Engineer: The target is a MarR family transcription regulator from Lactobacillaceae: MPDFSFRDRPDKQRVQLTLGKASSSADAEQVLAFLDFQWTFRTMQATYEQLLDQYQLSESKFIILMLLENETDHTLLPSELATKLGSARATVSKLLVGLQKRGWVEKQHPQDDKRTVAIHLTAAGSSVLTQFLPANFKAVTTIFASFTVQEQQQFKGLLDKIKQGTQQLKSEAINHE

The starting minibinder is: MNFTEEELRLILEILQKLVDDGNLSDELAEAIMEVFSDVFEFFPYTGFDNEELFDSFSDLFDRFLEVSGLSDRYGNSR

The two are predicted to dock like this:
Amino acid sequence: MPDFSFRDRPDKQRVQLTLGKASSSADAEQVLAFLDFQWTFRTMQATYEQLLDQYQLSESKFIILMLLENETDHTLLPSELATKLGSARATVSKLLVGLQKRGWVEKQHPQDDKRTVAIHLTAAGSSVLTQFLPANFKAVTTIFASFTVQEQQQFKGLLDKIKQGTQQLKSEAINHE
Amino acid sequence: MNFTEEELRLILEILQKLVDDGNLSDELAEAIMEVFSDVFEFFPYTGFDNEELFDSFSDLFDRFLEVSGLSDRYGNSR
Repeated sequence: MPDFSFRDRPDKQRVQLTLGKASSSADAEQVLAFLDFQWTFRTMQATYEQLLDQYQLSESKFIILMLLENETDHTLLPSELATKLGSARATVSKLLVGLQKRGWVEKQHPQDDKRTVAIHLTAAGSSVLTQFLPANFKAVTTIFASFTVQEQQQFKGLLDKIKQGTQQLKSEAINHE
Repeated sequence: MNFTEEELRLILEILQKLVDDGNLSDELAEAIMEVFSDVFEFFPYTGFDNEELFDSFSDLFDRFLEVSGLSDRYGNSR
């Protein structure tokens, strides 16, 4: 599928013509809202990824470092990381090699089991989190700066509705095989 | 699992051919995923001098996920 861009955003009349050609009774305003949401999210995500990149992070690498930081001993097994990320073993292992190359994590063997490899957050890894987290939270605050508390609650509710509709789409149109 | 550098280069060549062929049954895709898992778990033991080889496996893995349609199922590998 080609990427949607803001330069290609149709007006309501163009959407209505397309709906007519498809013989669809769908709501043009709903179609426009879907497109606006997609564009807004893609732009926000691309900007957030640029911020992460300034610290030599990706979203997955950042999450791994945070998962380790949240443990009392800053240590998790690769299998535990895979479970918490919802990712395959291969994906986690590839990410860990990159983090280890930067010196942000290290492998440890528990005293009782030299065949088990645990992943430990190093002082350098904790330092990159300390440097990035203020920028991360400032980015969130900036993006949502104009929201009232009520609008934040309404936004959460609307996102939940989108999640439900997406799950219904997956069930009815994609996962039927 | 222990590998020599020569074994890793052979594995890379074989995986490259399988991914390039593009006719991956679910069973074959699962087997390929297990091989990538074993290789990526081994890489710290091959040392720093194998950065080119790691990059080759990493790039191939990303392409494998795209070709097989497994990117959403197995998470973001970047």

Analyst: Every structure and outcome here is a computed prediction, not a measurement.

Engineer: Binder E51, in helix 3, only grazes target K101. If E51D were built, would it beat the starting design?

Analyst: Probably not; they are predicted to be even, so E51 stays. D51 forms a salt bridge with K101, and binder F43 meets target V97, but neither brings a net gain.

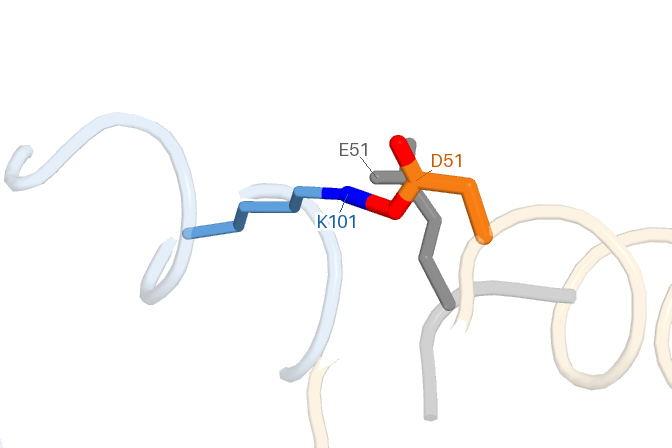
E51D near target K101, with the old side chain gray, the new one orange and target residues blue. These views use one predicted model apiece and draw its polar contacts as dashes; a bond that most other predictions lack is treated as absent in the text.

Engineer: Binder S77, in the tail, hydrogen-bonds through its backbone to target K94. Should S77D be avoided?

Analyst: Not necessarily; it is predicted to be neutral, and S77 stays. D77 keeps that bond, adds hydrogen bonds to target S58 and S60, and touches L95. Other contacts shift, with the binder's own S58 leaving K94, so gains and losses may cancel.

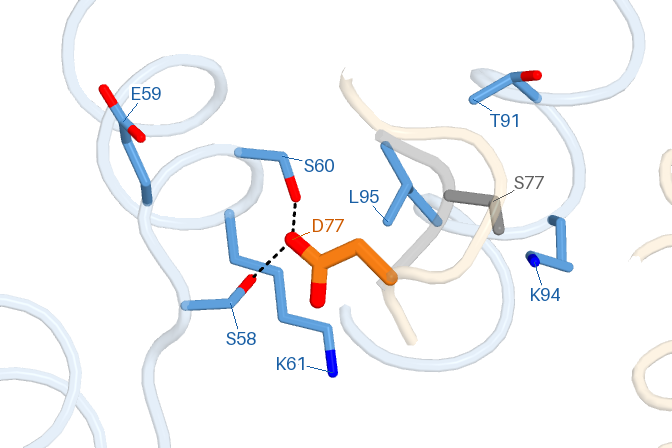
S77D among target S58, S60, K94 and L95.

Engineer: Back to binder E51, at the edge of target K101. Should I expect E51A to change binding?

Analyst: Yes, for the worse, the model suggests, and it is dropped. No reliable pose emerges. Alanine removes a negative charge near the lysine, which may matter even without close contact.

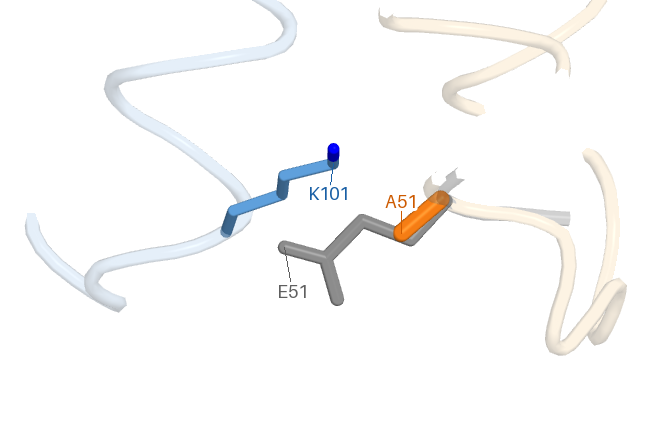
E51A near target K101, overlaid on the earlier pose.

Engineer: Binder F54, in helix 3, rests against target V97. Suppose F54K were introduced. What would happen to binding?

Analyst: It would probably weaken, so F54 stays. The binder's placement becomes uncertain. Lysine likely spoils a hydrophobic contact while bringing positive charge toward target K94 and K101.

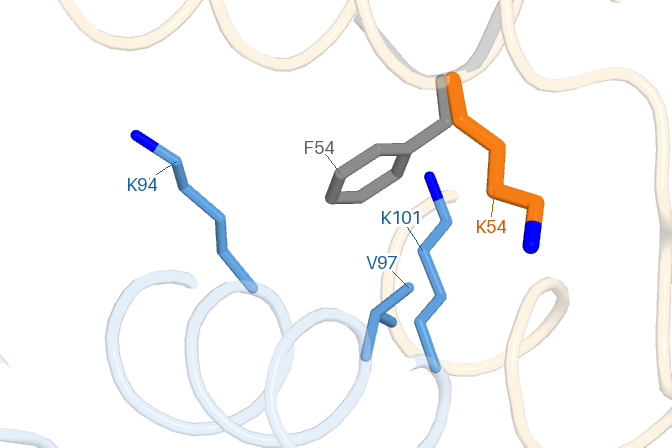
F54K with target K94, V97 and K101, overlaid on the earlier pose.

Engineer: Binder F61, also in helix 3, lies against target A90, T91 and K94. Does F61Y make a weaker binder?

Analyst: No, a stronger one in the prediction, and it becomes the best design so far. Y61 keeps the packing and adds hydrogen bonds to T91's side chain and backbone. These may help, though binder Y74 and N76 lose contacts while M33 and F54 gain some, which blurs the cause.

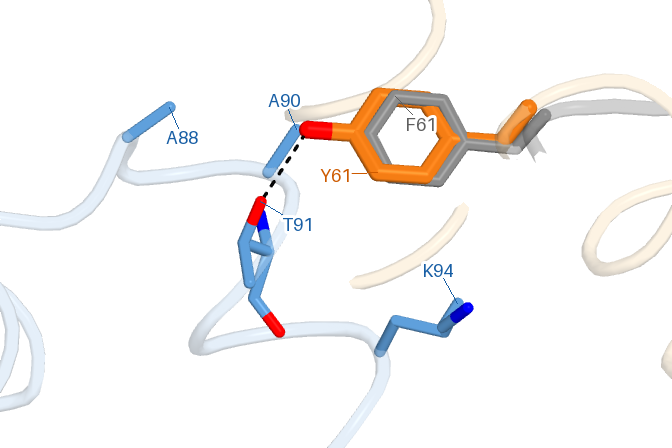
F61Y beside target A88, A90, T91 and K94.

Engineer: Binder E34, in helix 2, forms a salt bridge with target R89. Would E34D beat the best design so far?

Analyst: Probably not; it is predicted to fall far short and is discarded. The model finds no convincing pose. Aspartate keeps the charge but is one carbon shorter, so reach may matter.

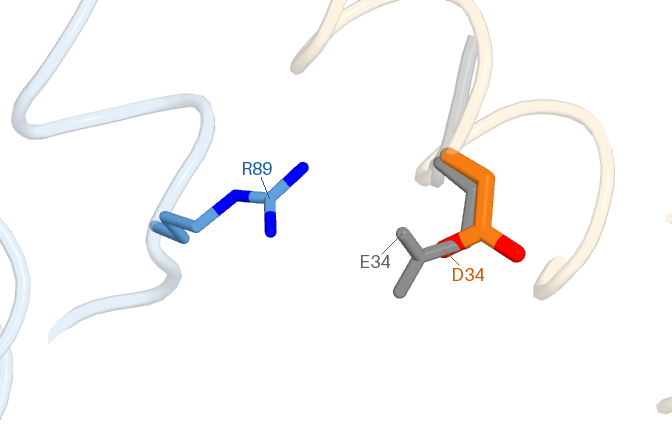
E34D near target R89, overlaid on the earlier pose.

Engineer: Binder E41, further along that helix, also pairs with target R89. Should E41F be avoided?

Analyst: Yes, predicted binding drops sharply, so E41 remains. There is no dependable complex to inspect, but phenylalanine gives up the salt bridge and puts a bulky ring in a spot that seems to suit an acid.

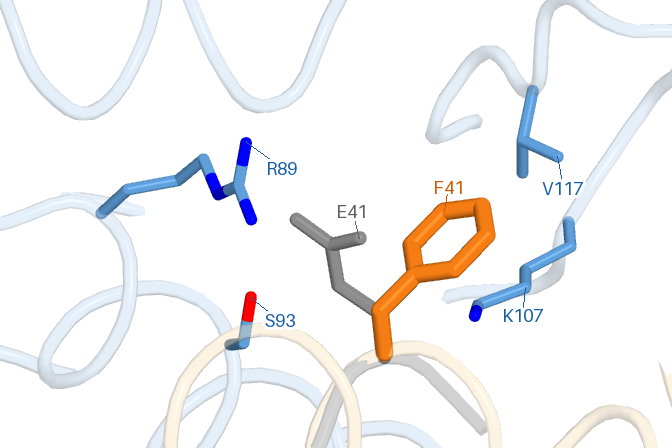
E41F with target R89, S93, K107 and V117, overlaid on the earlier pose.

Engineer: In the best design so far, binder E51 makes a salt bridge with target K101. Would E51K leave binding intact, or change it?

Analyst: Change it, for the worse, according to the model, so E51 stays. The pose is unresolved, and two lysines could repel. With aspartate tolerated and both alanine and lysine unfavorable, negative charge seems to be what counts here.

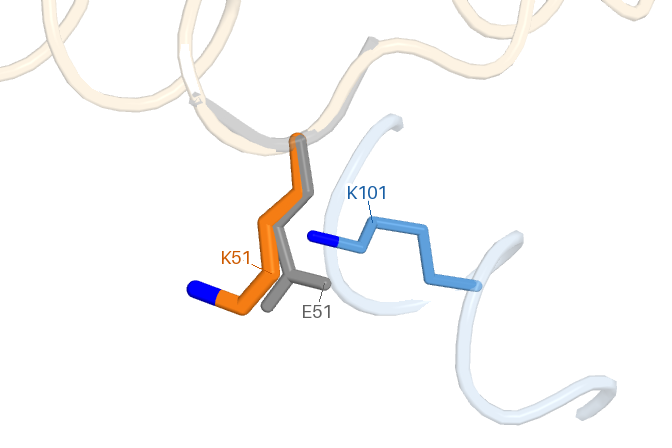
E51K near target K101, overlaid on the earlier pose.

Engineer: Binder V67, in helix 3, has no consistent contact with the target. What would V67E do to binding?

Analyst: It would likely improve, and this mutant is now the best design so far. E67 makes no lasting contact either. Binder Y74 regains its contacts with target A88 and T91, while M33 leaves A88 and E34's bridge to R89 drops out of this model. The effect looks indirect, and the contacts don't settle its cause.

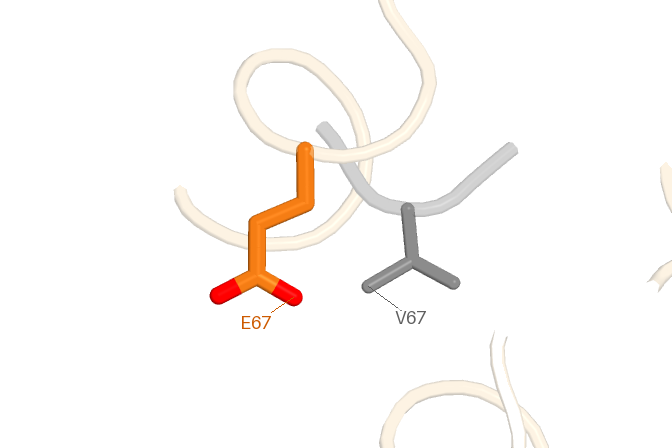
V67E, with no target residue close enough to be drawn.

Engineer: Binder S37, in helix 2, nestles against target R89 and A90 and hydrogen-bonds to A90's backbone. Does S37G weaken binding?

Analyst: Yes, the prediction is much weaker, and S37 is kept. No trustworthy pose appears. Glycine removes the hydroxyl and the packing, and tends to loosen helices; any of these could contribute.

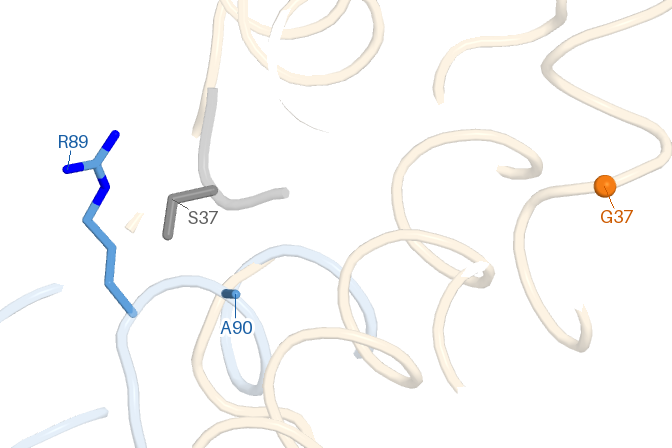
S37G beside target R89 and A90, overlaid on the earlier pose.

Engineer: The binder's S58, in helix 3, touches and hydrogen-bonds to target K94. Would an S58E mutant outdo the best design so far?

Analyst: Probably not; it is expected to bind far worse, so serine stays. The model cannot place it reliably. An acid beside a lysine sounds attractive, but glutamate may be too large here, and binder D62 already offers K94 a negative charge.

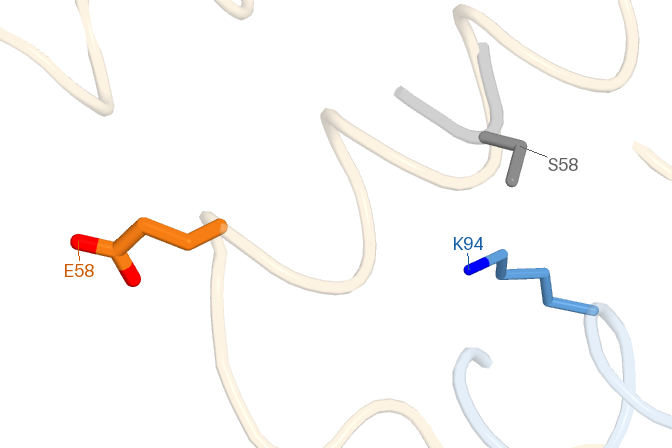
S58E beside target K94, overlaid on the earlier pose.

Engineer: Binder Y61 covers target A90, T91 and K94 and hydrogen-bonds to T91. Is Y61R one to avoid?

Analyst: Yes, modelled binding falls steeply, and it is set aside. The docking becomes uncertain. Arginine probably cannot replace the ring's packing, and it brings positive charge next to K94.

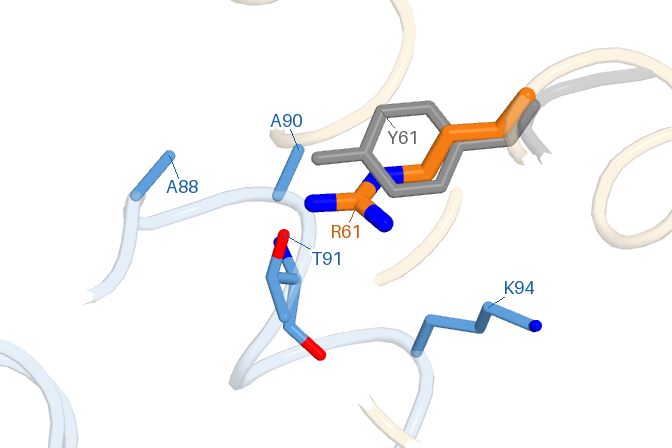
Y61R with target A88, A90, T91 and K94, overlaid on the earlier pose.

Engineer: Binder F48, in a loop, presses against target V97 and K101. Should I expect F48M to preserve binding or alter it?

Analyst: Expect a large change for the worse; F48 stays. No clear pose results. Methionine is hydrophobic too, so the ring's shape and rigidity may be what matter, either against the target or in supporting the loop.

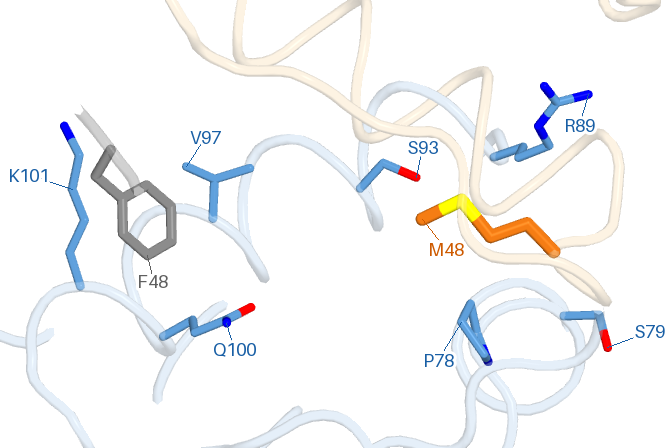
F48M near target V97 and K101, overlaid on the earlier pose.

Engineer: Suppose Y61F restored the original ring where binder Y61 meets target A90, T91 and K94 and bonds to T91. What would happen?

Analyst: Probably little change at all, and Y61 is retained. F61 keeps the packing without the hydrogen bonds. With V67E present the hydroxyl seems dispensable, so tyrosine's earlier advantage may depend on context. The aromatic ring looks like the main requirement.

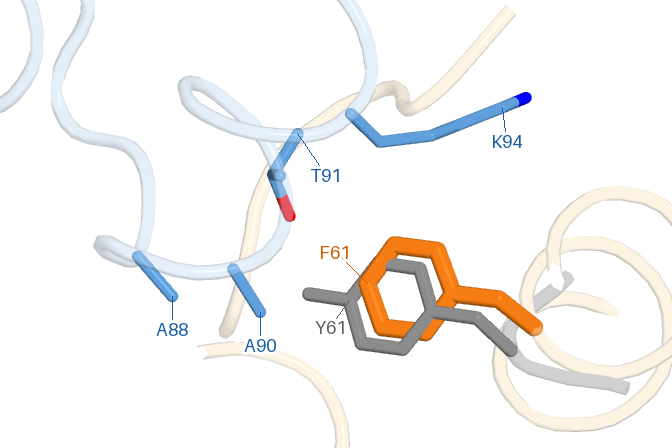
Y61F beside target A88, A90, T91 and K94.

Engineer: Binder P44, in helix 2, makes no stable contact with the target. Does P44L make a weaker binder?

Analyst: No, a far stronger one by prediction, and it becomes the best design so far. L44 packs against target S93, L96 and V97, and the backbones of binder L44 and Y45 hydrogen-bond to target K107. Leucine seems to fill a largely hydrophobic patch that proline left unused, and removing proline may also relax the helix.

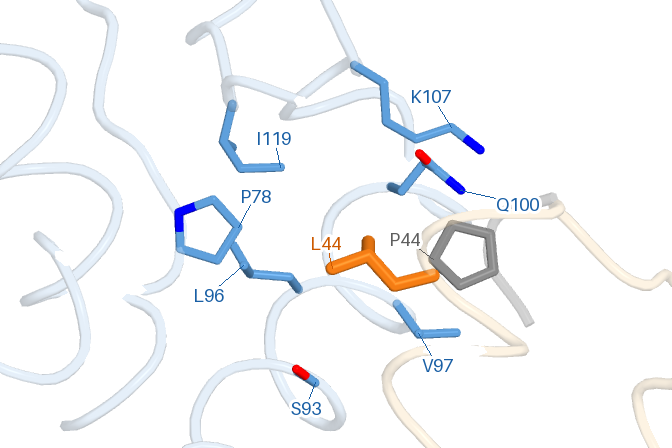
P44L among target S93, L96, V97 and K107.

Engineer: Binder E34 pairs with target R89 again in this design. If E34W were built, would it come out ahead?

Analyst: Probably not; it is predicted to fall short, so E34 stays. W34 finds no lasting partner. Despite new contacts elsewhere, binder Y74 leaves target A88 and binder S58 loses its hydrogen bond to target K94. Taken with E34D, this suggests the position favors both glutamate's charge and its length.

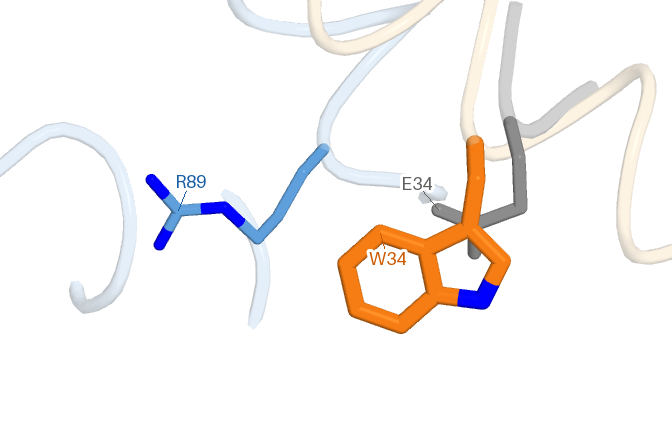
E34W near target R89.

Engineer: Binder R78, at the chain's end, hydrogen-bonds through its backbone to target S58. Should R78K be avoided?

Analyst: Not necessarily; the prediction is neutral, and R78 stays. K78 makes the same bond, as one would expect when the contact uses the backbone.

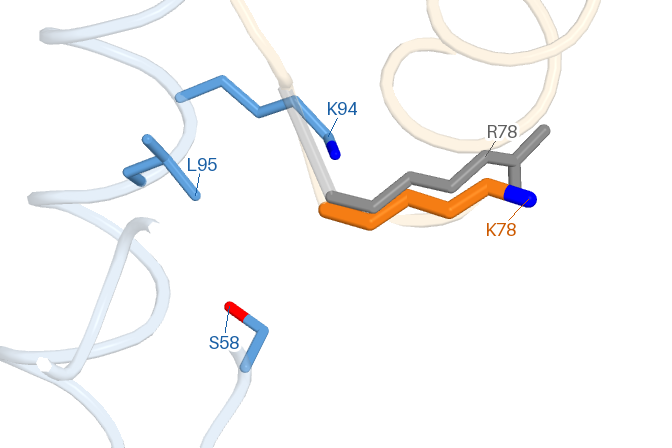
R78K near target S58, K94 and L95.

Engineer: Which design is best overall?

Analyst: The one carrying P44L+F61Y+V67E, predicted to bind far better than the start, with a confidently modelled interface: MNFTEEELRLILEILQKLVDDGNLSDELAEAIMEVFSDVFEFFLYTGFDNEELFDSFSDLYDRFLEESGLSDRYGNSR

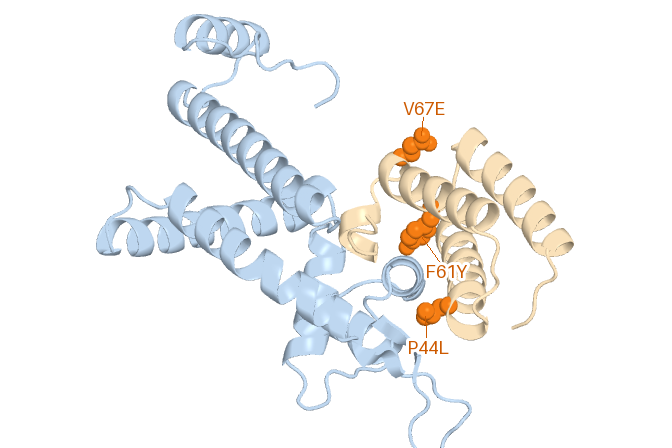
The final complex, with the target pale blue, the binder pale orange and the side chains that differ from the start as orange spheres.

Engineer: What does this target want from a binder?

Analyst: The predictions favor acids facing its basic residues: binder E34, D38 and E41 around target R89, binder D62 at target K94, and glutamate or aspartate at binder 51 near target K101. They favor small serines at binder 37 and 58, hydrogen-bonding to target A90 and K94.

For packing, they favor leucine at binder 44 against target S93, L96 and V97, phenylalanines at binder 48 and 54 near target V97, and an aromatic ring at binder 61 over target A90, T91 and K94. Binder F40, Y45 and Y74 also line the modelled interface but, like D38 and D62, go untested. Glutamate at binder 67 seems to help indirectly, while the tail binds through its backbone and tolerates the mutations tried.

The predictions argue against positive charge at binder 51, 54 or 61, rings in place of the glutamates at 34 and 41, glycine at 37 and glutamate at 58. Even mild-looking mutations such as E34D and F48M are strongly disfavored, so shape appears to matter alongside charge and hydrophobicity.